# Substitutions in a nanobody against an archaeal cyclophilin-like protein

The target is a cyclophilin TM1367-like domain-containing protein from Archaea.

Target sequence: MEIRGKAKITCDLKRHLSPRTVGTIMRSLPLEGHAHLLGKSILYFETSVDSGIERSRTEFKKGDVAFLPSTGSICFFLNDTVFAKTMTPIGKLDGDVESLKDAKSGDVLCVYEDTA

Starting nanobody, numbered sequentially along the chain: EVQLVESGGGLVQAGGSLRLFCAASGFISSIFMIAWLRQAPGKRREWVAYINSDDIIVYADSVRDRFTISRDNAKNTVSLQMNSLKPEDTAIYFCAAVELFGIVQNGDDNVGVHWGQGTQVTVSS

This is the structural model for those sequences.
Amino acid sequence: MEIRGKAKITCDLKRHLSPRTVGTIMRSLPLEGHAHLLGKSILYFETSVDSGIERSRTEFKKGDVAFLPSTGSICFFLNDTVFAKTMTPIGKLDGDVESLKDAKSGDVLCVYEDTA
Amino acid sequence: EVQLVESGGGLVQAGGSLRLFCAASGFISSIFMIAWLRQAPGKRREWVAYINSDDIIVYADSVRDRFTISRDNAKNTVSLQMNSLKPEDTAIYFCAAVELFGIVQNGDDNVGVHWGQGTQVTVSS
């Protein structure tokens, strides 16, 4: 995952968390969209990915990556947070999560497969 | 314009019980989750228990098996039954109404949250 012109961090998508949703996302890479922030705790962007509810929960920890089916959003958790509605867990960030706290609304987020 | 009124707080001996009530009124159609949080002197505010409209109930580990959250949809109330109270449970208890895409955390980055005024619970030894 990359914030264009700002930061790059490894996003470890984990099939065992949500096999159907993770599989669909991986087949859709590369993905990009405009950054949105919910408070200071969730960085997200909308995609066209369509996957139903899978193994969902409300509680996430700093560095978690989740999918919100209702908007097709990929969400990155910058703090430990309870979301009022459920999300599908899809992976974890590996690296300095604090580097993502400089993101602003309108930045371009890119998720792509690392083949280097 | 969601309004929350907490009640049921007070002074109780260790090992005792209290039942807190949170009554919601006003424009409540946008509310998806009701949470109880508490703040002890000198500590950050922490969530204790929550219930959402999908019937998901979660308790903090410190209160699991002692506290029970329940909802009365007909009266738009949520209650917190607190049993086996300990001195460390002493705090101001807040009811919080959380909008559909809102977030709650231990700390100050709560989004889409409407707060009650709080009710004092004091547990003496």
């Amino acid at each position: 995952m990359e914030i264009r012109g700002k930061a790059k961090i490894t996003c470890d998508l984990k099939r065992h968390l949500s096999p159907r949703t993770v599989g669909t996302i991986m087949r859709s890479l590369p993905l990009e969209g405009h950054a949105h922030l919910l408070g200071k705790s969730i960085l997200y962007f909308e995609t066209s990915v369509d996957s139903g509810i899978e193994r969902s929960r409300t509680e996430f920890k700093k560095g978690d990556v989740a999918f919100l089916p209702s908007t097709g959003s990929i969400c990155f958790f910058l703090n430990d947070t309870v979301f009022a509605k459920t999300m599908t867990p899809i992976g974890k960030l590996d690296g300095d999560v604090e580097s993502l706290k400089d993101a602003k609304s309108g930045d371009v987020l890119c998720v792509y497969e690392d083949t280097a | 314009e969601v309004q929350l009124v907490e009640s049921g707080g007070g002074l109780v001996q260790a090992g005792g019980s209290l039942r807190l009530f949170c009554a919601a009124s006003g424009f409540i159609s946008s509310i998806f989750m009701i949470a109880w949080l508490r703040q002890a002197p000198g500590k950050r505010r922490e969530w204790v228990a929550y219930i959402n409209s999908d019937d998901i109930i979660v308790y903090a580990d410190s209160v699991r098996d002692r506290f029970t959250i329940s909802r009365d949809n007909a009266k738009n109330t949520v209650s917190l039954q607190m049993n086996s109270l300990k001195p460390e449970d002493t705090a101001i208890y807040f009811c919080a109404a959380v909008e559909l895409f809102g977030i709650v955390q231990n700390g100050d980055d709560n989004v889409g949250v409407h707060w009650g005024q709080g009710t004092q619970v004091t547990v003496s030894s």

Every structure and change in binding here is a computational prediction, unconfirmed by measurement.

## D109L

Does D109L, in the binder's CDR3 loop, leave affinity intact?

Result: No, predicted affinity drops sharply. D109 rests against target G39 and K40, hydrogen-bonding to the K40 and S41 backbone and the S41 side chain. Leucine's side chain cannot form these bonds, which may explain why this candidate has no reliable modelled position.

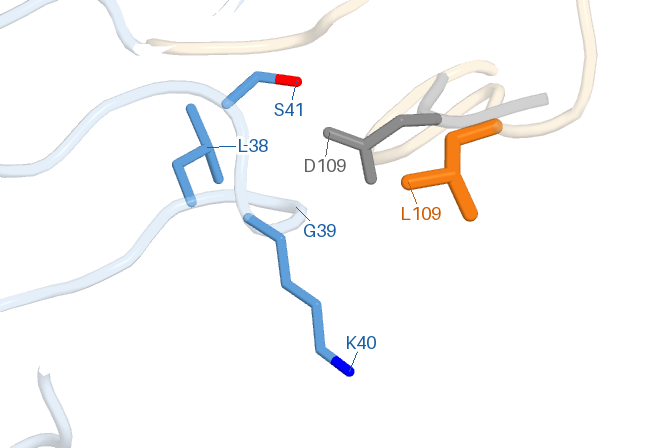
D109L beside target L38, G39, K40 and S41, with the old side chain gray, the new one orange and target residues blue. Dashes in these pictures mark polar contacts in a single prediction; the discussion ignores those that don't recur across predictions.

## G102A

Could you say whether G102A, in CDR3, is a favorable change?

Result: It is predicted to be unfavorable. G102 shares a backbone hydrogen bond with target A84, and alanine leaves the binding arrangement uncertain. Backbones this close may have no room for an added methyl group.

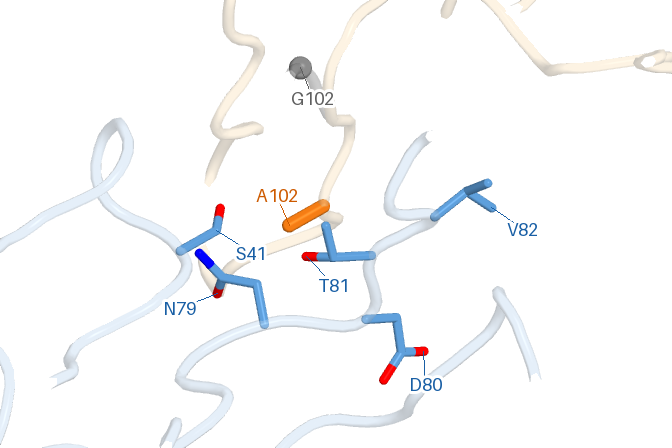
G102A overlaid on the parent's pose, near target S41, T81 and V82.

## D54W

Would D54W, in CDR2, compromise the binder's hold?

Result: Yes, the predicted hold is much weaker. D54 only grazes target K85, and the tryptophan candidate cannot be placed reliably. Added bulk or a lost attraction to the lysine could be responsible.

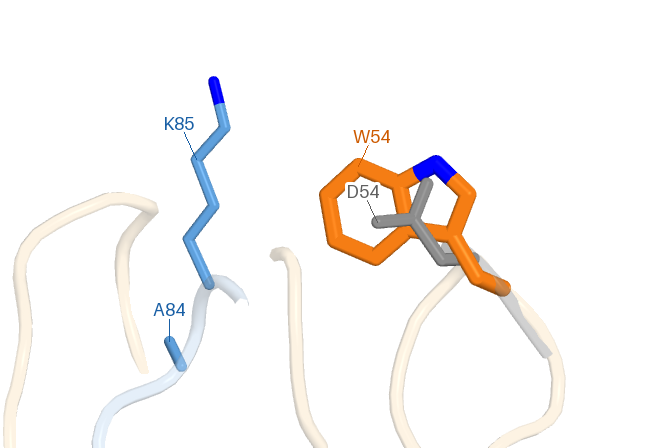
D54W beside target A84 and K85.

## E99I

Can E99I, in CDR3, be regarded as beneficial for engaging the target?

Result: No, it is computed to be detrimental. E99 just brushes target A84, yet isoleucine yields no dependable complex. So slight a contact does not explain the loss.

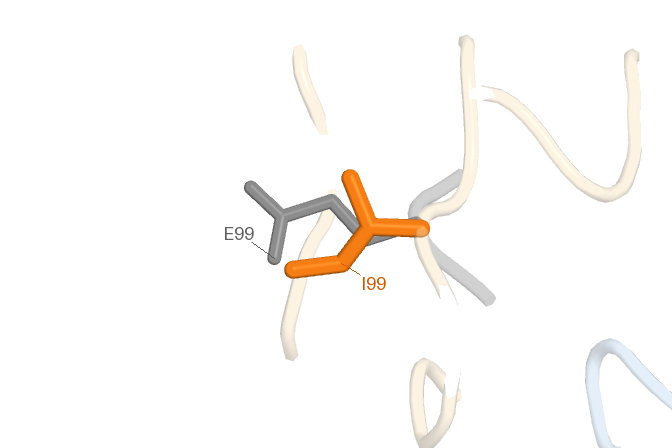
E99I, with no target residue near enough to draw.

## I103P

True or false: relative to the parent sequence, I103P in CDR3 would favor binding?

Result: False; it is expected to disfavor binding. I103 nestles against target L38, T81 and F83, whereas the proline candidate's position is unresolved. Proline probably sacrifices hydrophobic packing and constrains the backbone.

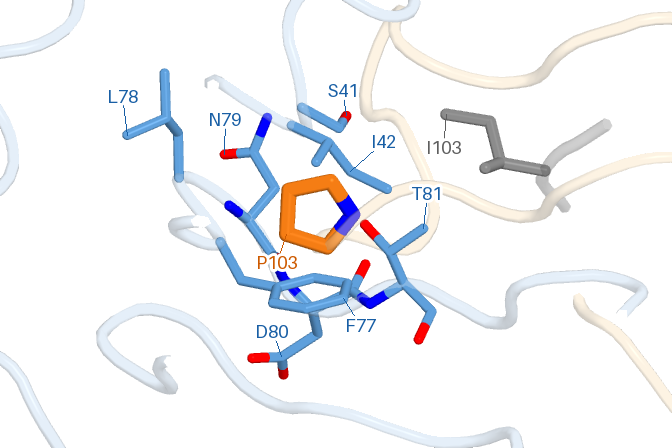
I103P overlaid on the parent's pose, near target S41, I42 and T81.

## E99L

Does affinity survive E99L in CDR3?

Result: No, predicted affinity falls. E99's faint contact with target A84 again gives way to an uncertain complex. Perhaps the loop needs a charged or polar residue here.

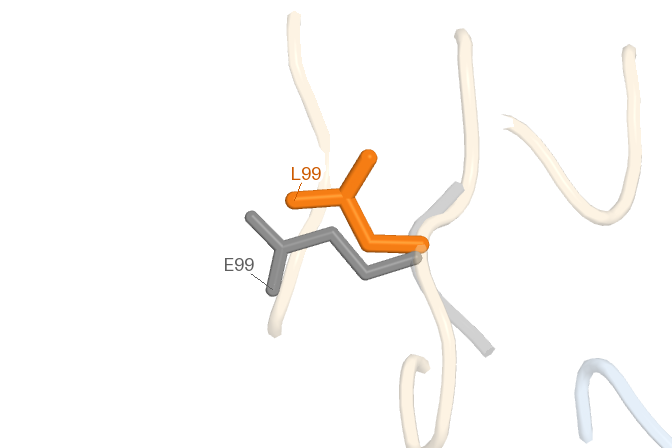
E99L, with no target residue within drawing range.

## L100T

Would you call L100T, in CDR3, a favorable substitution?

Result: Yes, it is predicted to be favorable, and this candidate becomes the parent sequence. Threonine keeps leucine's contact with target K85. Meanwhile, binder F101 gains contact with that lysine, and binder Q105 a hydrogen bond to target T81. A smaller, polar side chain may suit the charged neighbor and let the loop settle.

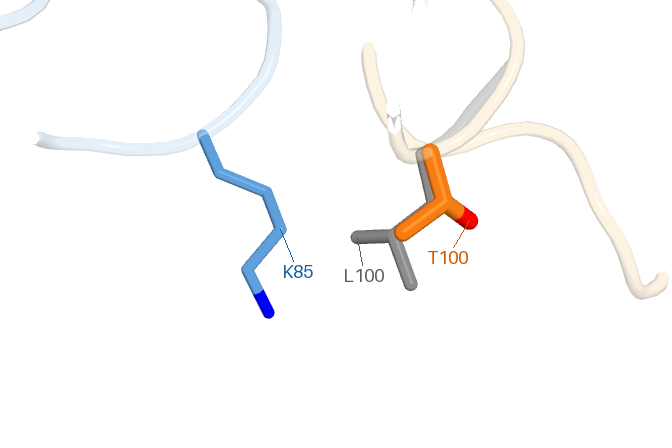
L100T beside target K85.

## Q105V

Is Q105V, in CDR3, likely to loosen the binder's hold?

Result: Unlikely; the modelled hold tightens, and Q105V joins L100T in the parent sequence. Glutamine's hydrogen bonds to target S41 and T81 give way to valine packing against T81, while binder I56 gains contact with target T58. Compact packing may be worth more here than bonds from a long, flexible side chain.

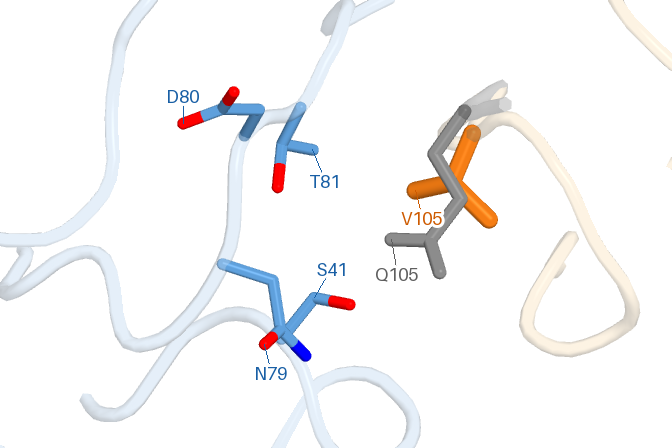
Q105V beside target S41, N79, D80 and T81.

## V104E

Can V104E, in CDR3, be counted as beneficial?

Result: No, it is predicted to be highly detrimental. V104 makes a backbone-to-backbone hydrogen bond with target V82, and with glutamate no trustworthy arrangement emerges. Valine's preference for an extended backbone may support that pairing.

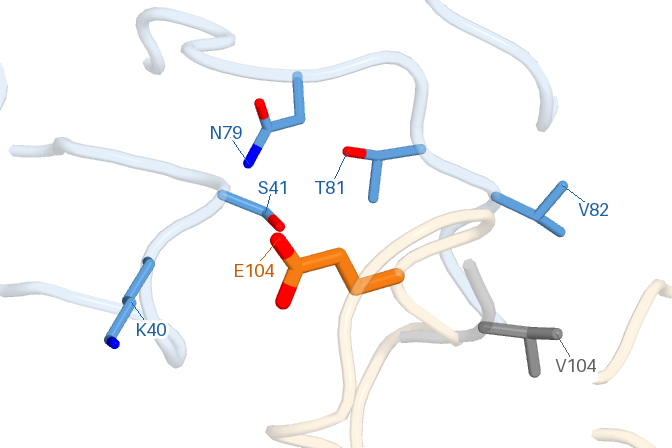
V104E overlaid on the parent's pose, near target S41, T81 and V82.

## E99F

True or false: E99F, in CDR3, would improve on the parent sequence?

Result: False; computed binding is far weaker, and the complex is poorly defined. All three hydrophobic replacements fare worse, suggesting that glutamate contributes something beyond its marginal contact with target A84.

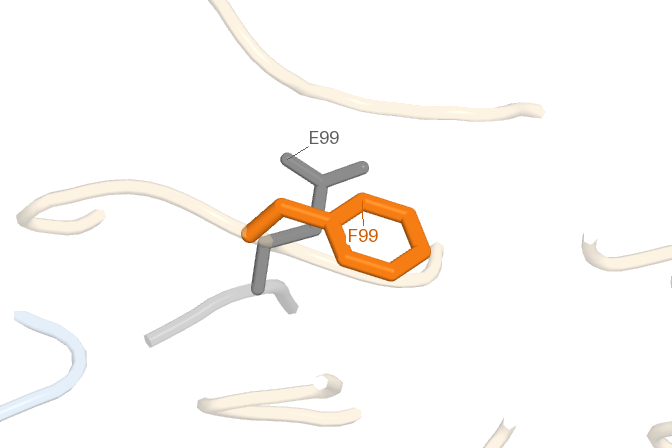
E99F, with no target residue close enough to show.

## V104N

Does V104N, in CDR3, preserve affinity?

Result: No, predicted affinity falls steeply. The parent's backbone bond to target V82 is replaced by no clear binding mode. Asparagine is neutral, so charge alone cannot explain both losses here; valine's nonpolar, beta-branched side chain probably matters.

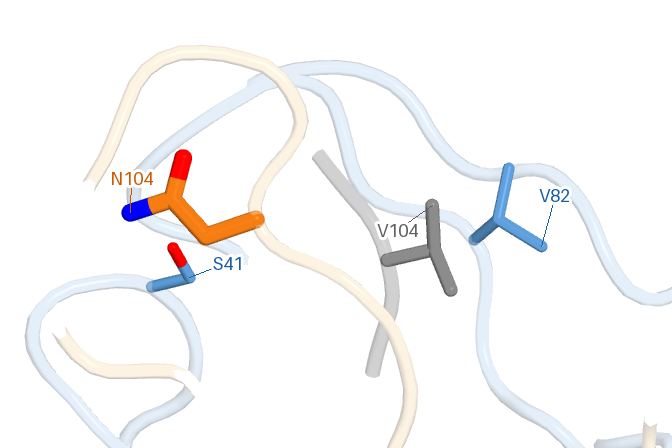
V104N overlaid on the parent's pose, near target S41 and V82.

## V98T

Is V98T, in CDR3, a favorable change?

Result: No, the prediction is strongly unfavorable. V98 scarcely reaches target A84, yet similarly shaped threonine leaves the binder's placement in doubt. The contacts do not account for this, though a hydroxyl might disturb the loop's base.

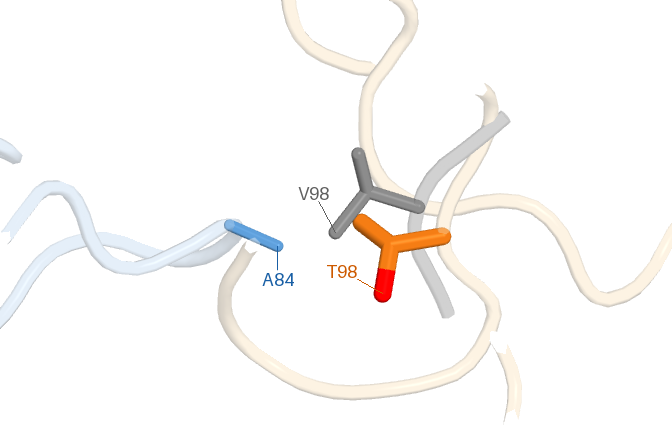
V98T overlaid on the parent's pose, near target A84.

## G102R

Would G102R, in CDR3, weaken the binder's grip?

Result: Yes, the expected weakening is severe. Glycine bonds to the backbone of target A84, but the arginine candidate finds no convincing fit. As with alanine, crowding is a plausible cause.

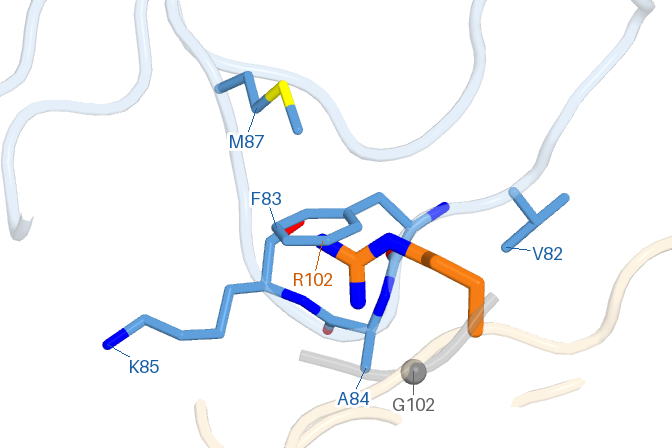
G102R overlaid on the parent's pose, near target V82, F83, A84 and K85.

## V105S

Does V105S, in CDR3, benefit engagement of the target?

Result: No, it is computed to be very harmful. Valine lies against target T81, whereas serine merely skims target D80. Valine outperforms both polar residues seen here, suggesting that this spot rewards nonpolar contact.

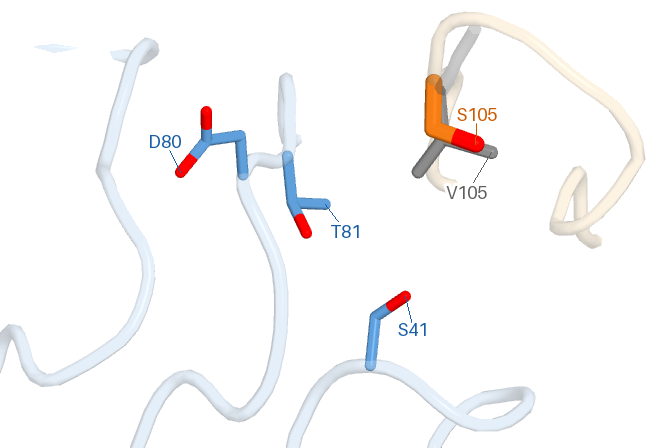
V105S beside target S41, D80 and T81.

## G102F

True or false: G102F, in CDR3, would favor binding?

Result: False; predicted binding is much poorer. The parent's backbone pairing with target A84 gives way to an unreliable model. Both large replacements cost more than alanine does, consistent with a tight space.

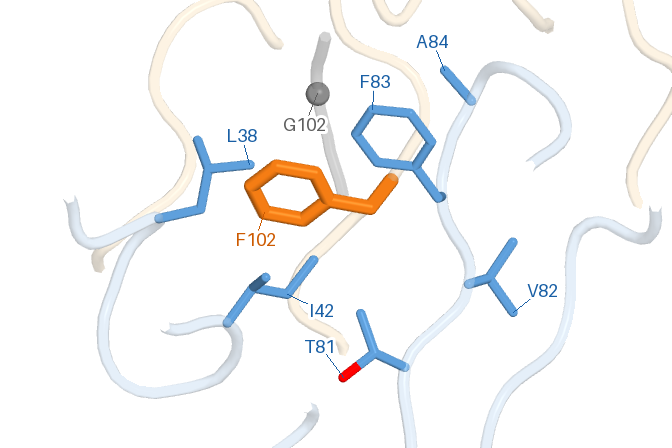
G102F overlaid on the parent's pose, near target L38, I42, F83 and A84.

## N52D

Is affinity left intact by N52D, in CDR2?

Result: No, computed affinity drops greatly. N52 hydrogen-bonds to the backbone of target A84, and the aspartate candidate has no well-defined position. Asparagine can donate a hydrogen bond to a backbone carbonyl while charged aspartate cannot, a likely reason for the loss.

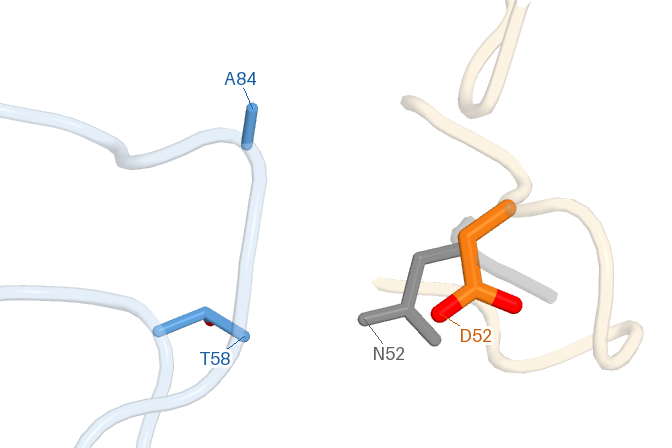
N52D beside target T58 and A84.

## D109R

Could you say whether D109R, in CDR3, is favorable?

Result: It is predicted to be very unfavorable. Arginine still touches target K40, but brings a like charge close to it and loses aspartate's hydrogen bonds to target K40 and S41. Together with D109L, this suggests a need for a short, negatively charged hydrogen-bond acceptor.

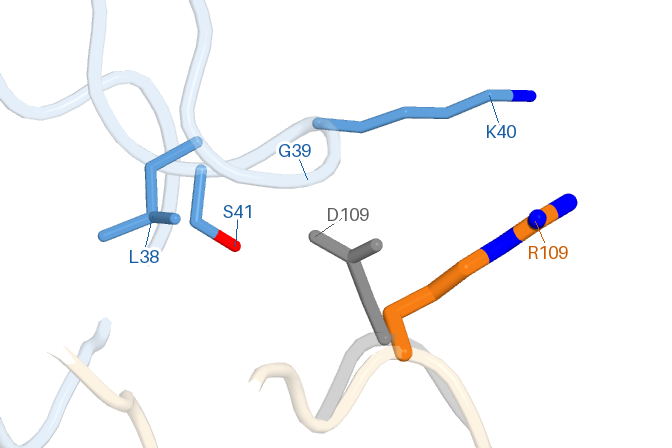
D109R beside target L38, G39, K40 and S41.

## V58N

Would V58N, in CDR2, compromise the hold on the target?

Result: Unlikely; the predicted hold tightens, and the substitution is kept. Valine hardly meets target T58 and E59, whereas asparagine lies against E59 and hydrogen-bonds to it. Binder Y50 gains both kinds of contact with that glutamate, although binder F101 loses contact with target K85. The acidic side chain appears to reward hydrogen-bond donors.

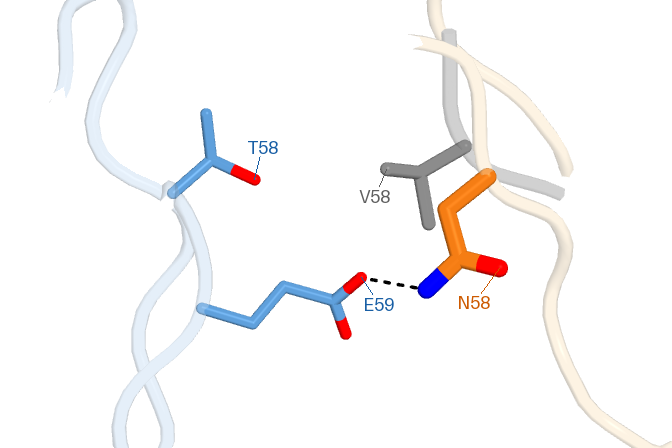
V58N beside target T58 and E59.

## L100T, Q105V and V58N together

The best candidate carries these three substitutions and is predicted to bind far better than the starting nanobody.

Final sequence: EVQLVESGGGLVQAGGSLRLFCAASGFISSIFMIAWLRQAPGKRREWVAYINSDDIINYADSVRDRFTISRDNAKNTVSLQMNSLKPEDTAIYFCAAVETFGIVVNGDDNVGVHWGQGTQVTVSS

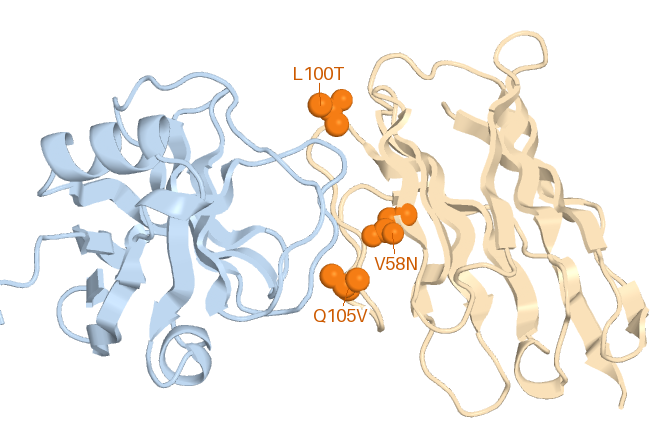
The final complex, with the target pale blue, the binder pale orange and binder N58, T100 and V105 as orange spheres.

What, then, does this target want from a binder? The predictions favor a CDR3 that pairs its backbone with target V82 and A84, using glycine at binder position 102 and valine at 104. Around that pairing they favor nonpolar side chains: binder F101 against target F83, I103 against target L38, T81 and F83, and V105 against target T81. Beside target K85, threonine at 100 is preferred to leucine.

The favored polar contacts are specific: binder D109 for target K40 and S41, N52 for the backbone of target A84, and N58 with Y50 for target E59. Binder F32, M33, W47, I56 and V111 complete the modelled interface, though these, like Y50 and F101, are never varied.

The predictions argue against enlarging binder G102, or placing proline at 103, polar residues at 104 or 105, aspartate at 52, or leucine or arginine at 109. They also disfavor tryptophan at 54, threonine at 98 and hydrophobic residues at 99, so a residue that makes little contact with the target is not necessarily free to change.